The target is a DUF2019 domain-containing protein from Corallococcus. Its binding site spans several helices and the adjoining loops, and combines exposed aromatic and aliphatic side chains with charged residues and accessible backbone groups.

Target sequence: MTLEALVKQFADNVAAQTDAIFKPGADPDDRHGDLYIQAFKELRALGDSGREALASLFTHPRADVRVAAASFLLRYRTAEAKAILDEVAQRKGFFAFEAGQALKRWEEGTWALDPE

The starting design is a 70-residue minibinder that meets this site with two helices.

Starting sequence: LSKEEIEEVEKEVTAEFEEYQNKFLDPVIEEVGGISEKEIEDTRKKLANRTKYLKESQINYKLRQKAKQQ

Predicted complex (target, then binder):
């Protein structure tokens, strides 16, 4: 699967998982969650090229996608990822809390989404 | 690592994530408008699924750190 296809799989399924949270009965087996995590693992296995491709999502129009990409890239694109998470954390609603928690774990040294 | 040490890490991290999920539950339920217990539990499961990979990664990271100290 191409880098472009993996990035699309990550973004589309993050968005779909978010939408399912607000639709009782949708996606009962969390298939969207499994698919975006699988995409991340495949991108990670490609090393710097995969991480660079994932960073293209920093300008995605959906905040949930930006938060997810930034959270997974905190170690490798720290300044960019922190800026995205900080901007979203200042908003209201569901994703502001999630962004704030990712930043808290990074600053406390307990972030572990993509350790060395 | 002993079985007891592994269970301690898992319990600690699980408690942190449950607190996080509980903070998120009421805002989501308010937006969805669901009032049945089944709908609330469905939402709780989805919030847990949203953070599942983060929790698993943090458990593995802490276990690796603890093993290096031994």
């Amino acid at each position: 699967m191409t880098l472009e296809a993996l990035v699309k799989q990550f973004a589309d399924n993050v968005a779909a998982q978010t939408d399912a949270i607000f639709k009782p009965g949708a996606d009962p087996d969390d298939r969207h969650g499994d698919l975006y995590i699988q995409a991340f693992k495949e991108l990670r296995a490609l090393g710097d090229s995969g991480r660079e491709a994932l960073a293209s999502l920093f300008t995605h129009p959906r905040a949930d996608v930006r938060v997810a990409a930034a959270s997974f890239l905190l170690r490798y694109r720290t300044a960019e990822a922190k800026a995205i998470l900080d901007e979203v954390a200042q908003r209201k609603g569901f994703f502001a809390f999630e962004a704030g928690q990712a930043l808290k774990r990074w600053e406390e040294g307990t972030w572990a989404l993509d350790p060395e | 690592l002993s079985k007891e040490e592994i269970e301690e890490v898992e319990k600690e991290v699980t408690a942190e994530f449950e607190e996080y999920q509980n903070k998120f539950l009421d805002p989501v339920i308010e937006e969805v408008g669901g009032i049945s217990e089944k709908e609330i539990e469905d939402t709780r499961k989805k919030l847990a699924n949203r953070t599942k990979y983060l929790k698993e990664s943090q458990i593995n990271y802490k276990l690796r750190q603890k093993a290096k100290q031994q």

All structures and binding effects described here are predicted by computation, and none has been measured at the bench. Each trial makes one edit to the parent, the best design so far, and the edit is carried forward only if it improves on that parent.

Trial 1 puts leucine in place of Lys46, on the binder's second helix. The lysine hydrogen-bonds to the backbone of target Ala20, Lys23 and Ala26 and rests against Ala20 and Ile21. The edit is predicted to weaken binding and is dropped. Leucine keeps the nonpolar contacts and reaches target Asp30, but its side chain cannot donate hydrogen bonds, and the binder shifts on the target. In this parent, the lysine's bonds may help hold the binder in position.

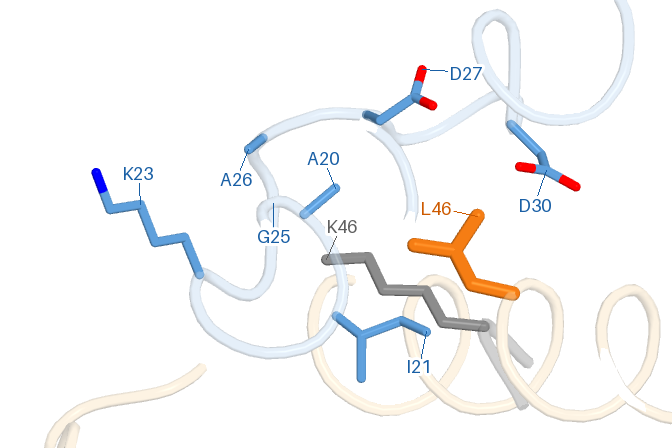
Leucine (orange) in place of binder Lys46 (gray), with target residues in blue, including Ala20, Ile21, Lys23, Ala26 and Asp30. These views use one predicted model apiece and draw its polar contacts as dashes; only those that persist from model to model count as bonds in the text.

Trial 2 tests phenylalanine in place of Tyr53, a second-helix residue lying among target Ile37, Lys41, Phe72 and Leu113. The variant is predicted to bind worse, and tyrosine stays. The model cannot place this binder reliably, so its contacts offer no explanation. The edit removes only a hydroxyl, which tentatively suggests that this part of the site prefers a ring with a polar tip.

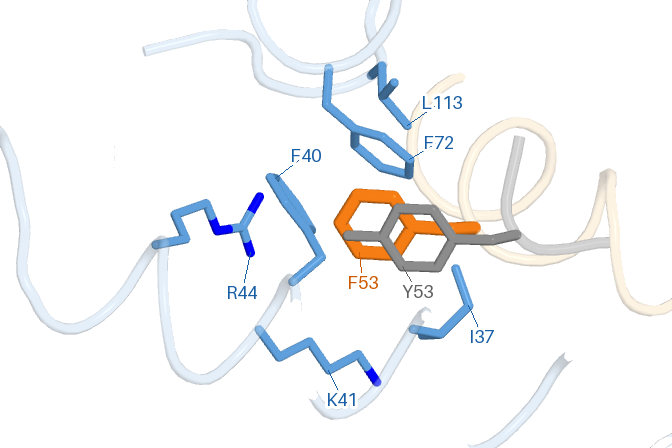
Phenylalanine in place of binder Tyr53, with target Ile37, Phe40, Lys41, Arg44, Phe72 and Leu113.

In trial 3, alanine stands in place of Ser57, which touches target Ala112 one turn farther along the same helix. The edit is predicted to be harmless but brings no gain, so the parent stands. Alanine contacts both Ala112 and Leu113 of the target, and the serine hydroxyl appears dispensable beside these nonpolar residues.

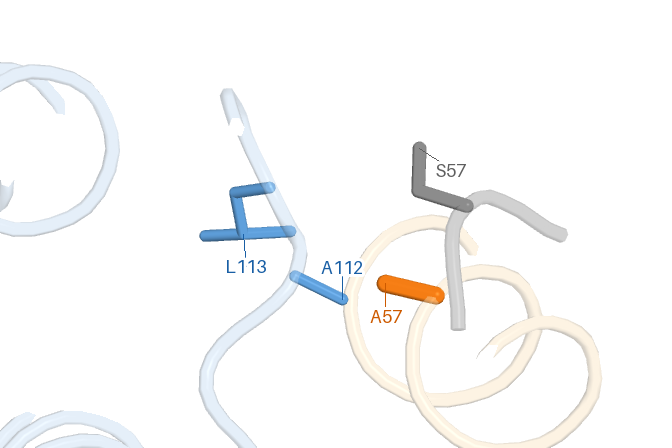
Alanine in place of binder Ser57, beside target Ala112 and Leu113.

Trial 4 introduces leucine in place of Arg50, on the second helix. The arginine hydrogen-bonds to target Gln17 and Thr18 and forms a salt bridge with Glu98. The modelled interaction is about as strong as before, and arginine is retained. Leucine lies against target Gln17, Ile21, Phe94 and Phe95, while binder Asn49 and Lys52 pick up polar contacts. These additions may compensate for the arginine's lost bonds.

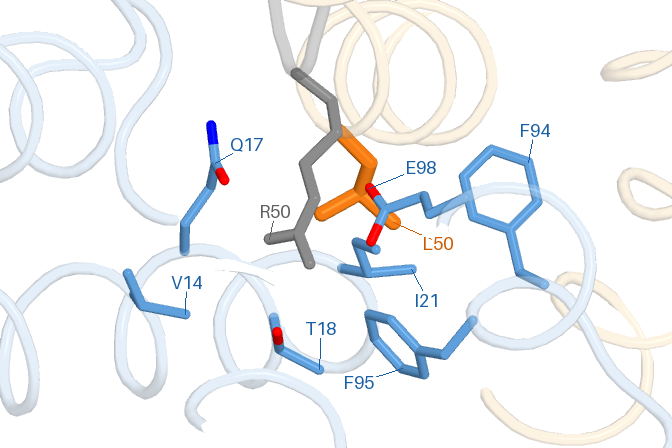
Leucine in place of binder Arg50, with target residues including Gln17, Thr18, Ile21, Phe94, Phe95 and Glu98.

Trial 5 moves to the first helix, with tyrosine in place of Phe17, whose ring leans on target Arg105. Expected affinity hardly changes, and the edit is not kept. Tyrosine only grazes target Gln101 and Arg105, suggesting that close ring contact at this edge of the site contributes little.

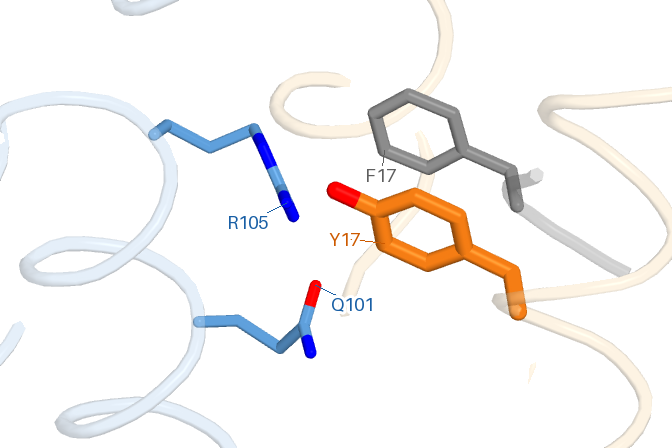
Tyrosine in place of binder Phe17, near target Gln101 and Arg105.

Trial 6 places leucine in place of Phe24, a first-helix residue that contacts target Phe94, Phe97 and Glu98. The modelled interaction gets much stronger, and this variant becomes the parent. Leucine still meets both target rings but no longer touches Glu98. Elsewhere, binder Pro27 gains contact with target Gly93, and Ile35 in the binder's loop with target Pro24. A smaller, more flexible side chain probably fits the aromatic patch better and lets neighboring parts of the binder settle onto the target.

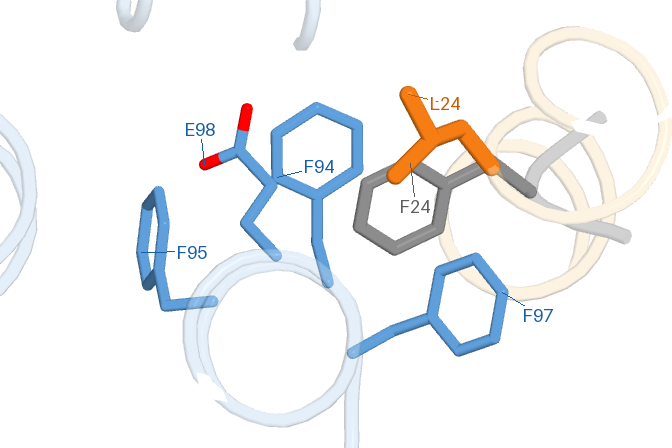
Leucine in place of binder Phe24, with target Phe94, Phe95, Phe97 and Glu98.

Trial 7 has tyrosine in place of Gln58, which sits late in the second helix and only brushes target Arg105, Thr110 and Ala112. Binding is predicted to stay much the same, so glutamine remains. The tyrosine rests on target Thr110, while binder Phe17 loses its contact with target Arg105. Exchanging one peripheral contact for another seems to make little difference.

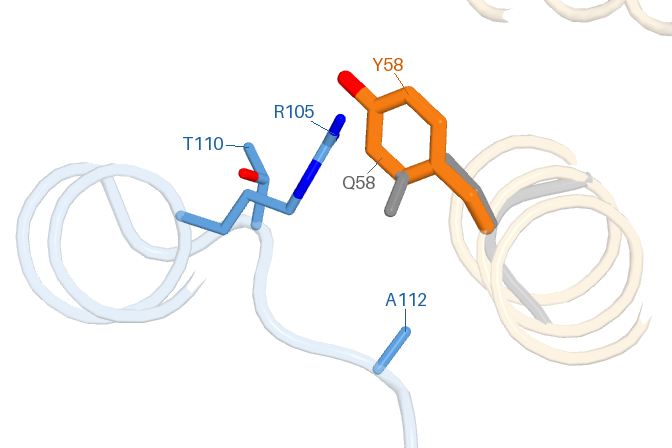
Tyrosine in place of binder Gln58, near target Arg105, Thr110 and Ala112.

Trial 8 uses arginine in place of the binder's Lys23, a first-helix residue lying against target Phe97. The edit is predicted to be neutral and is set aside. Arginine meets the same ring, as might be expected of another long, positively charged side chain. Some second-helix contacts disappear at no evident cost, including the salt bridge from binder Lys52 to target Asp34.

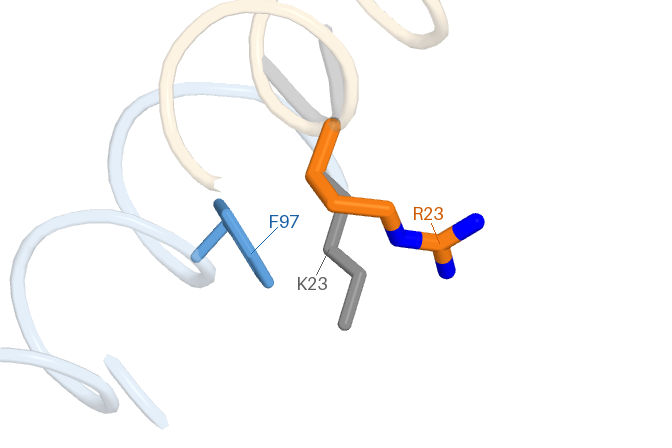
Arginine in place of binder Lys23, beside target Phe97.

Trial 9 puts phenylalanine in place of Leu47, which reaches from the second helix to target Ile21 and Phe94. This is expected to reduce affinity sharply, and leucine is retained. The new ring touches Phe94 but not Ile21, and binder Pro27 comes away from target Gly93 and Phe94. The likely cause is shape: a broad, rigid ring may fit poorly here and disturb the seating of the first helix as well.

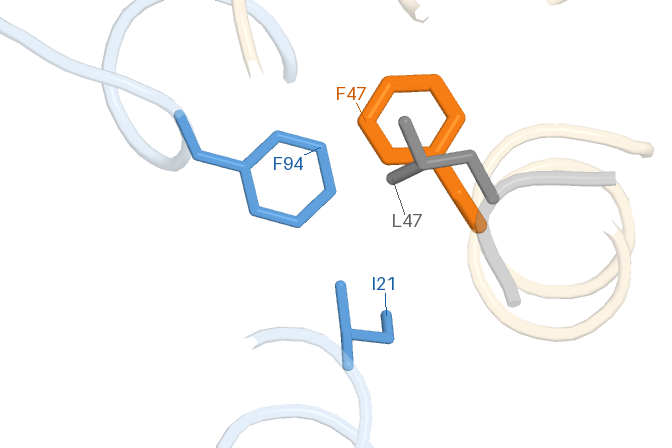
Phenylalanine in place of binder Leu47, with target Ile21 and Phe94.

In trial 10, proline stands in place of Phe17, the first-helix residue that meets target Arg105. The variant is predicted to bind far worse and is discarded. Proline makes no consistent contact with the target, and distant contacts change too, with binder Lys45 and Lys46 both leaving target Pro28. Since tyrosine is tolerated here with little target contact, the loss of the Arg105 contact is an unlikely explanation. More plausibly, proline distorts the helix, because it constrains the backbone and lacks the amide hydrogen needed for helical hydrogen bonding.

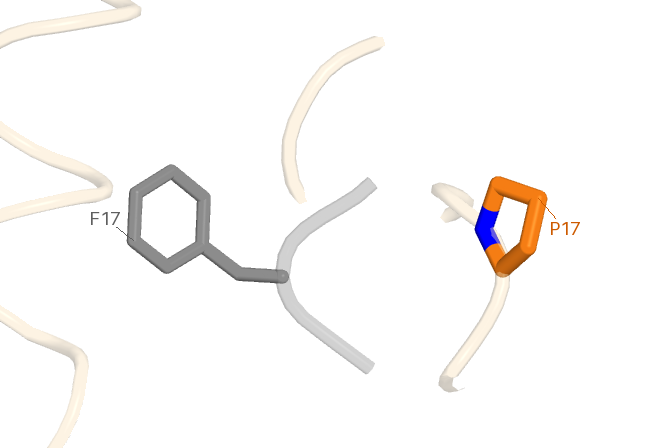
Proline in place of binder Phe17, with the previous binder superimposed on the new pose and no target residue near enough to show.

Trial 11 tests leucine in place of Pro27, a first-helix residue in contact with target Gly93 and Phe94. The edit is predicted to strengthen binding, and it joins Leu24 in the new parent. Leucine preserves those contacts and extends to target Phe97, while binder Glu16 regains a salt bridge with target Arg105 seen in the starting design. Fuller coverage of the aromatic patch and removal of a proline from the helix could both contribute, and this trial does not separate them.

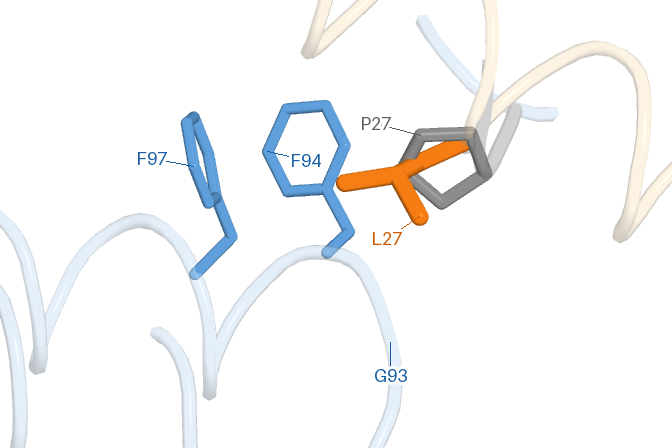
Leucine in place of binder Pro27, with target Gly93, Phe94 and Phe97.

Trial 12 applies leucine in place of Lys46 to the current parent. Here the lysine bonds to the backbone of target Ala20, Lys23 and Ala26 and also touches Ile21 and Pro28. Predicted affinity is essentially unchanged, and lysine stays. Leucine contacts target Ala20, Ile21, Pro28 and Asp30, and new hydrogen bonds link binder Asn49 to target Gln17 and Asp34, and binder Gln58 to target Arg105. The contrast with trial 1 suggests that a binder carrying Leu24 and Leu27 depends less on the lysine to hold its position.

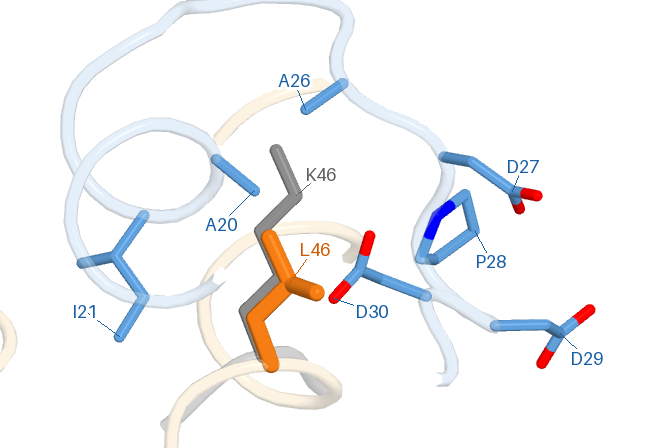
Leucine in place of binder Lys46, with target residues including Ala20, Ile21, Ala26, Pro28 and Asp30.

Trial 13 introduces asparagine in place of Val32, which meets target Phe22 and Pro24 near the end of the first helix. The modelled interaction holds steady, and the parent is unchanged. Asparagine keeps only the Pro24 contact. Binder Val28 and Glu31 also cover target Phe22, which may make the valine's share expendable.

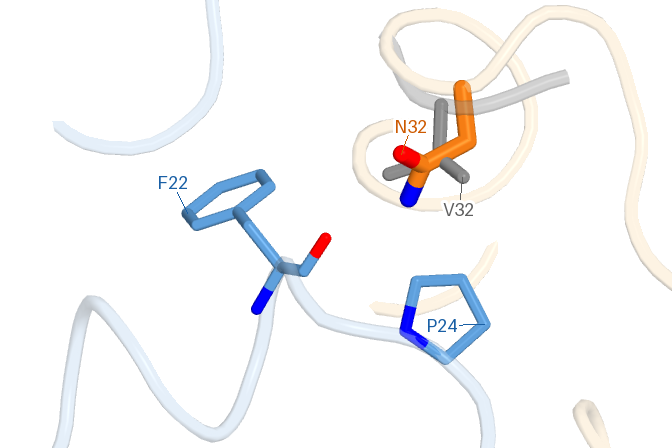
Asparagine in place of binder Val32, beside target Phe22 and Pro24.

Trial 14 has phenylalanine in place of Arg50. In this parent, the arginine makes polar bonds to target Gln17, Thr18 and Glu98 and lies along Ile21 and Phe94. The variant is predicted to bind about equally well and is not adopted. The ring contacts target Gln17, Ile21, Phe94, Phe95 and Glu98, and binder Tyr20 now hydrogen-bonds to that glutamate. As with leucine at this position, nonpolar contact appears able to substitute for the polar network without surpassing it.

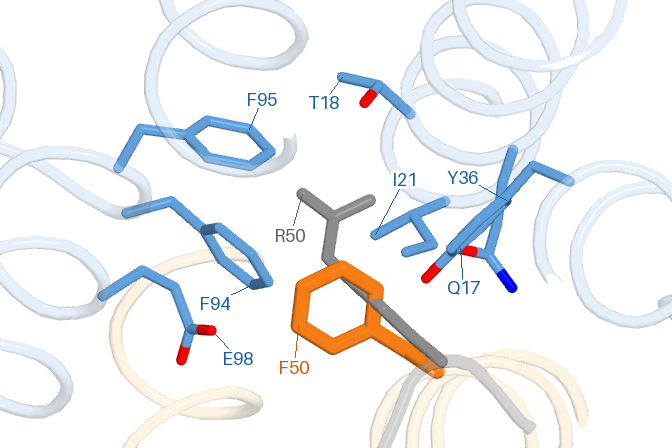
Phenylalanine in place of binder Arg50, with target residues including Gln17, Ile21, Phe94, Phe95 and Glu98.

Trial 15 puts isoleucine in place of binder Lys23, whose partner is target Phe97. No appreciable change in affinity is expected, so lysine remains. Isoleucine touches the same ring, implying that this contact relies on the hydrocarbon portion of the side chain more than on a positive charge.

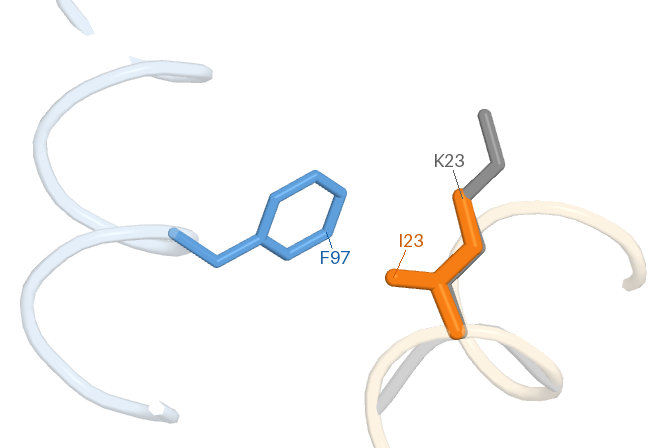
Isoleucine in place of binder Lys23, beside target Phe97.

Trial 16 tests lysine in place of Leu54, a second-helix residue resting on target Trp111 and Leu113. The edit is predicted to be harmless, though it is not carried forward. Lysine retains only the Leu113 contact, and the salt bridge from binder Glu16 to target Arg105 is lost. The lysine's carbon chain may replace enough of the leucine's surface to maintain the fit.

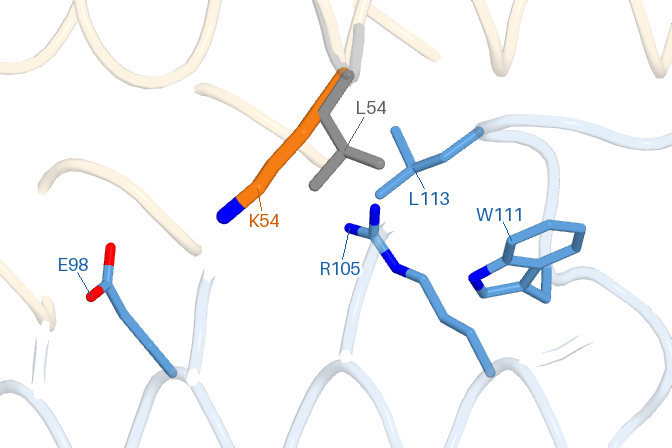
Lysine in place of binder Leu54, with target Glu98, Arg105, Trp111 and Leu113.

In trial 17, glutamine stands in place of Lys45, which touches target Pro28 from the second helix. Modelled binding is neither clearly stronger nor weaker, and the parent stands. Glutamine makes only glancing contact with target Asp30, and binder Glu16 again loses its salt bridge. Neither that bridge nor the lysine's contact appears essential.

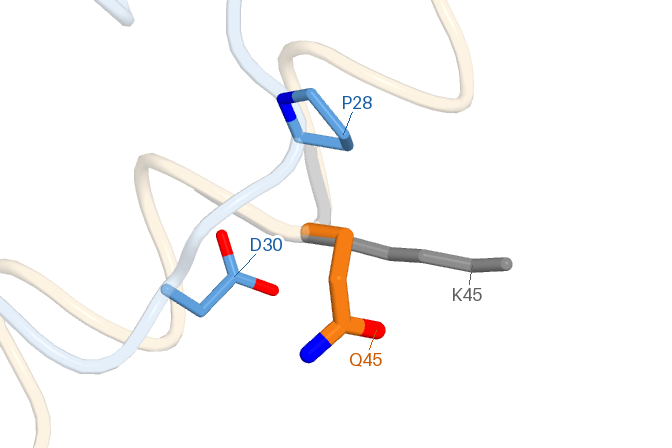
Glutamine in place of binder Lys45, near target Pro28 and Asp30.

Trial 18 reverses a charge, with arginine in place of Glu39, which lies against target Pro24 early in the second helix. The predicted effect is negligible, and glutamate is retained. Arginine keeps that contact and hydrogen-bonds to the backbone of target Phe22. However, binder Val32 and Ile35 leave target Pro24, and binder Lys46 loses its bond to target Ala26, so the gain and losses may cancel.

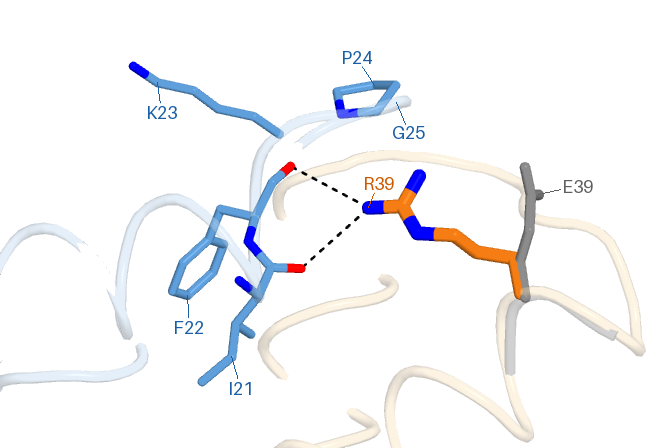
Arginine in place of binder Glu39, with target Ile21, Phe22, Lys23, Pro24 and Gly25.

Trial 19 introduces tryptophan in place of Lys46, the binder residue bonded to the backbone of target Ala20, Lys23 and Ala26. The variant is predicted to bind much like the parent and does not replace it. Tryptophan spreads across target Gln17, Ala20, Ile21, Asp27, Pro28, Asp30 and His32, while binder Arg50 loses its hydrogen bond to target Gln17. The broad contact may offset the missing bonds, although leucine's similar result in this parent suggests that bulk is not required.

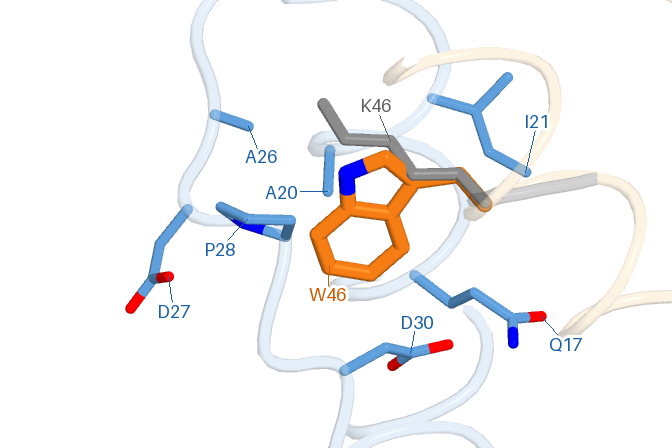
Tryptophan in place of binder Lys46, with target residues including Gln17, Ala20, Ile21, Asp27, Pro28 and Asp30.

The best design overall is the variant from trial 11, with leucine in place of both Phe24 and Pro27. It is predicted to bind far better than the starting design, and its interface is modelled with confidence.

Final sequence: LSKEEIEEVEKEVTAEFEEYQNKLLDLVIEEVGGISEKEIEDTRKKLANRTKYLKESQINYKLRQKAKQQ

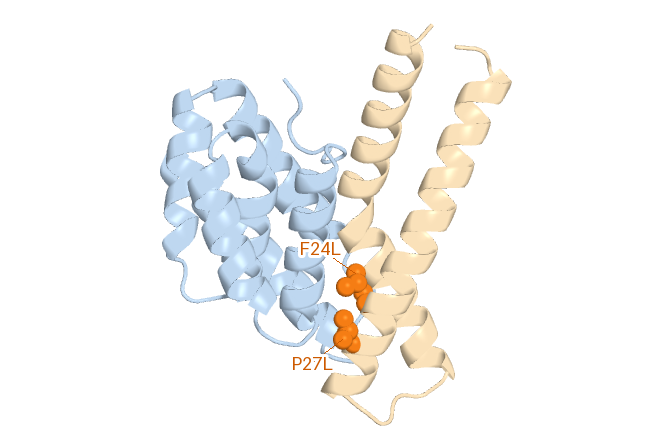
The whole final complex, with the target in pale blue, the binder in pale orange and the edited side chains, Leu24 and Leu27, as orange spheres.

The predictions favor a binder that covers the target's hydrophobic surface at Ile21, Phe94 and Phe97 with medium-sized aliphatic side chains. Leucine suits binder positions 24, 27 and 47, and at 24 and 47 it is predicted to be much better than phenylalanine. Tyrosine is preferred to phenylalanine at binder position 53, facing target Ile37, Lys41, Phe72 and Leu113. Binder Lys46 and Arg50 supply polar bonds beside the hydrophobic patch, but position 50 also accepts leucine or phenylalanine, and position 46 accepts leucine or tryptophan once Leu24 and Leu27 are present.

Binder positions 23, 32, 39, 45, 54, 57 and 58 tolerate the edits tried, with no predicted gain. The features to avoid, according to the predictions, are proline within the first helix at 17 or 27, phenylalanine at 24 or 47, loss of the hydroxyl at 53, and leucine at 46 in a binder that still has the starting first helix.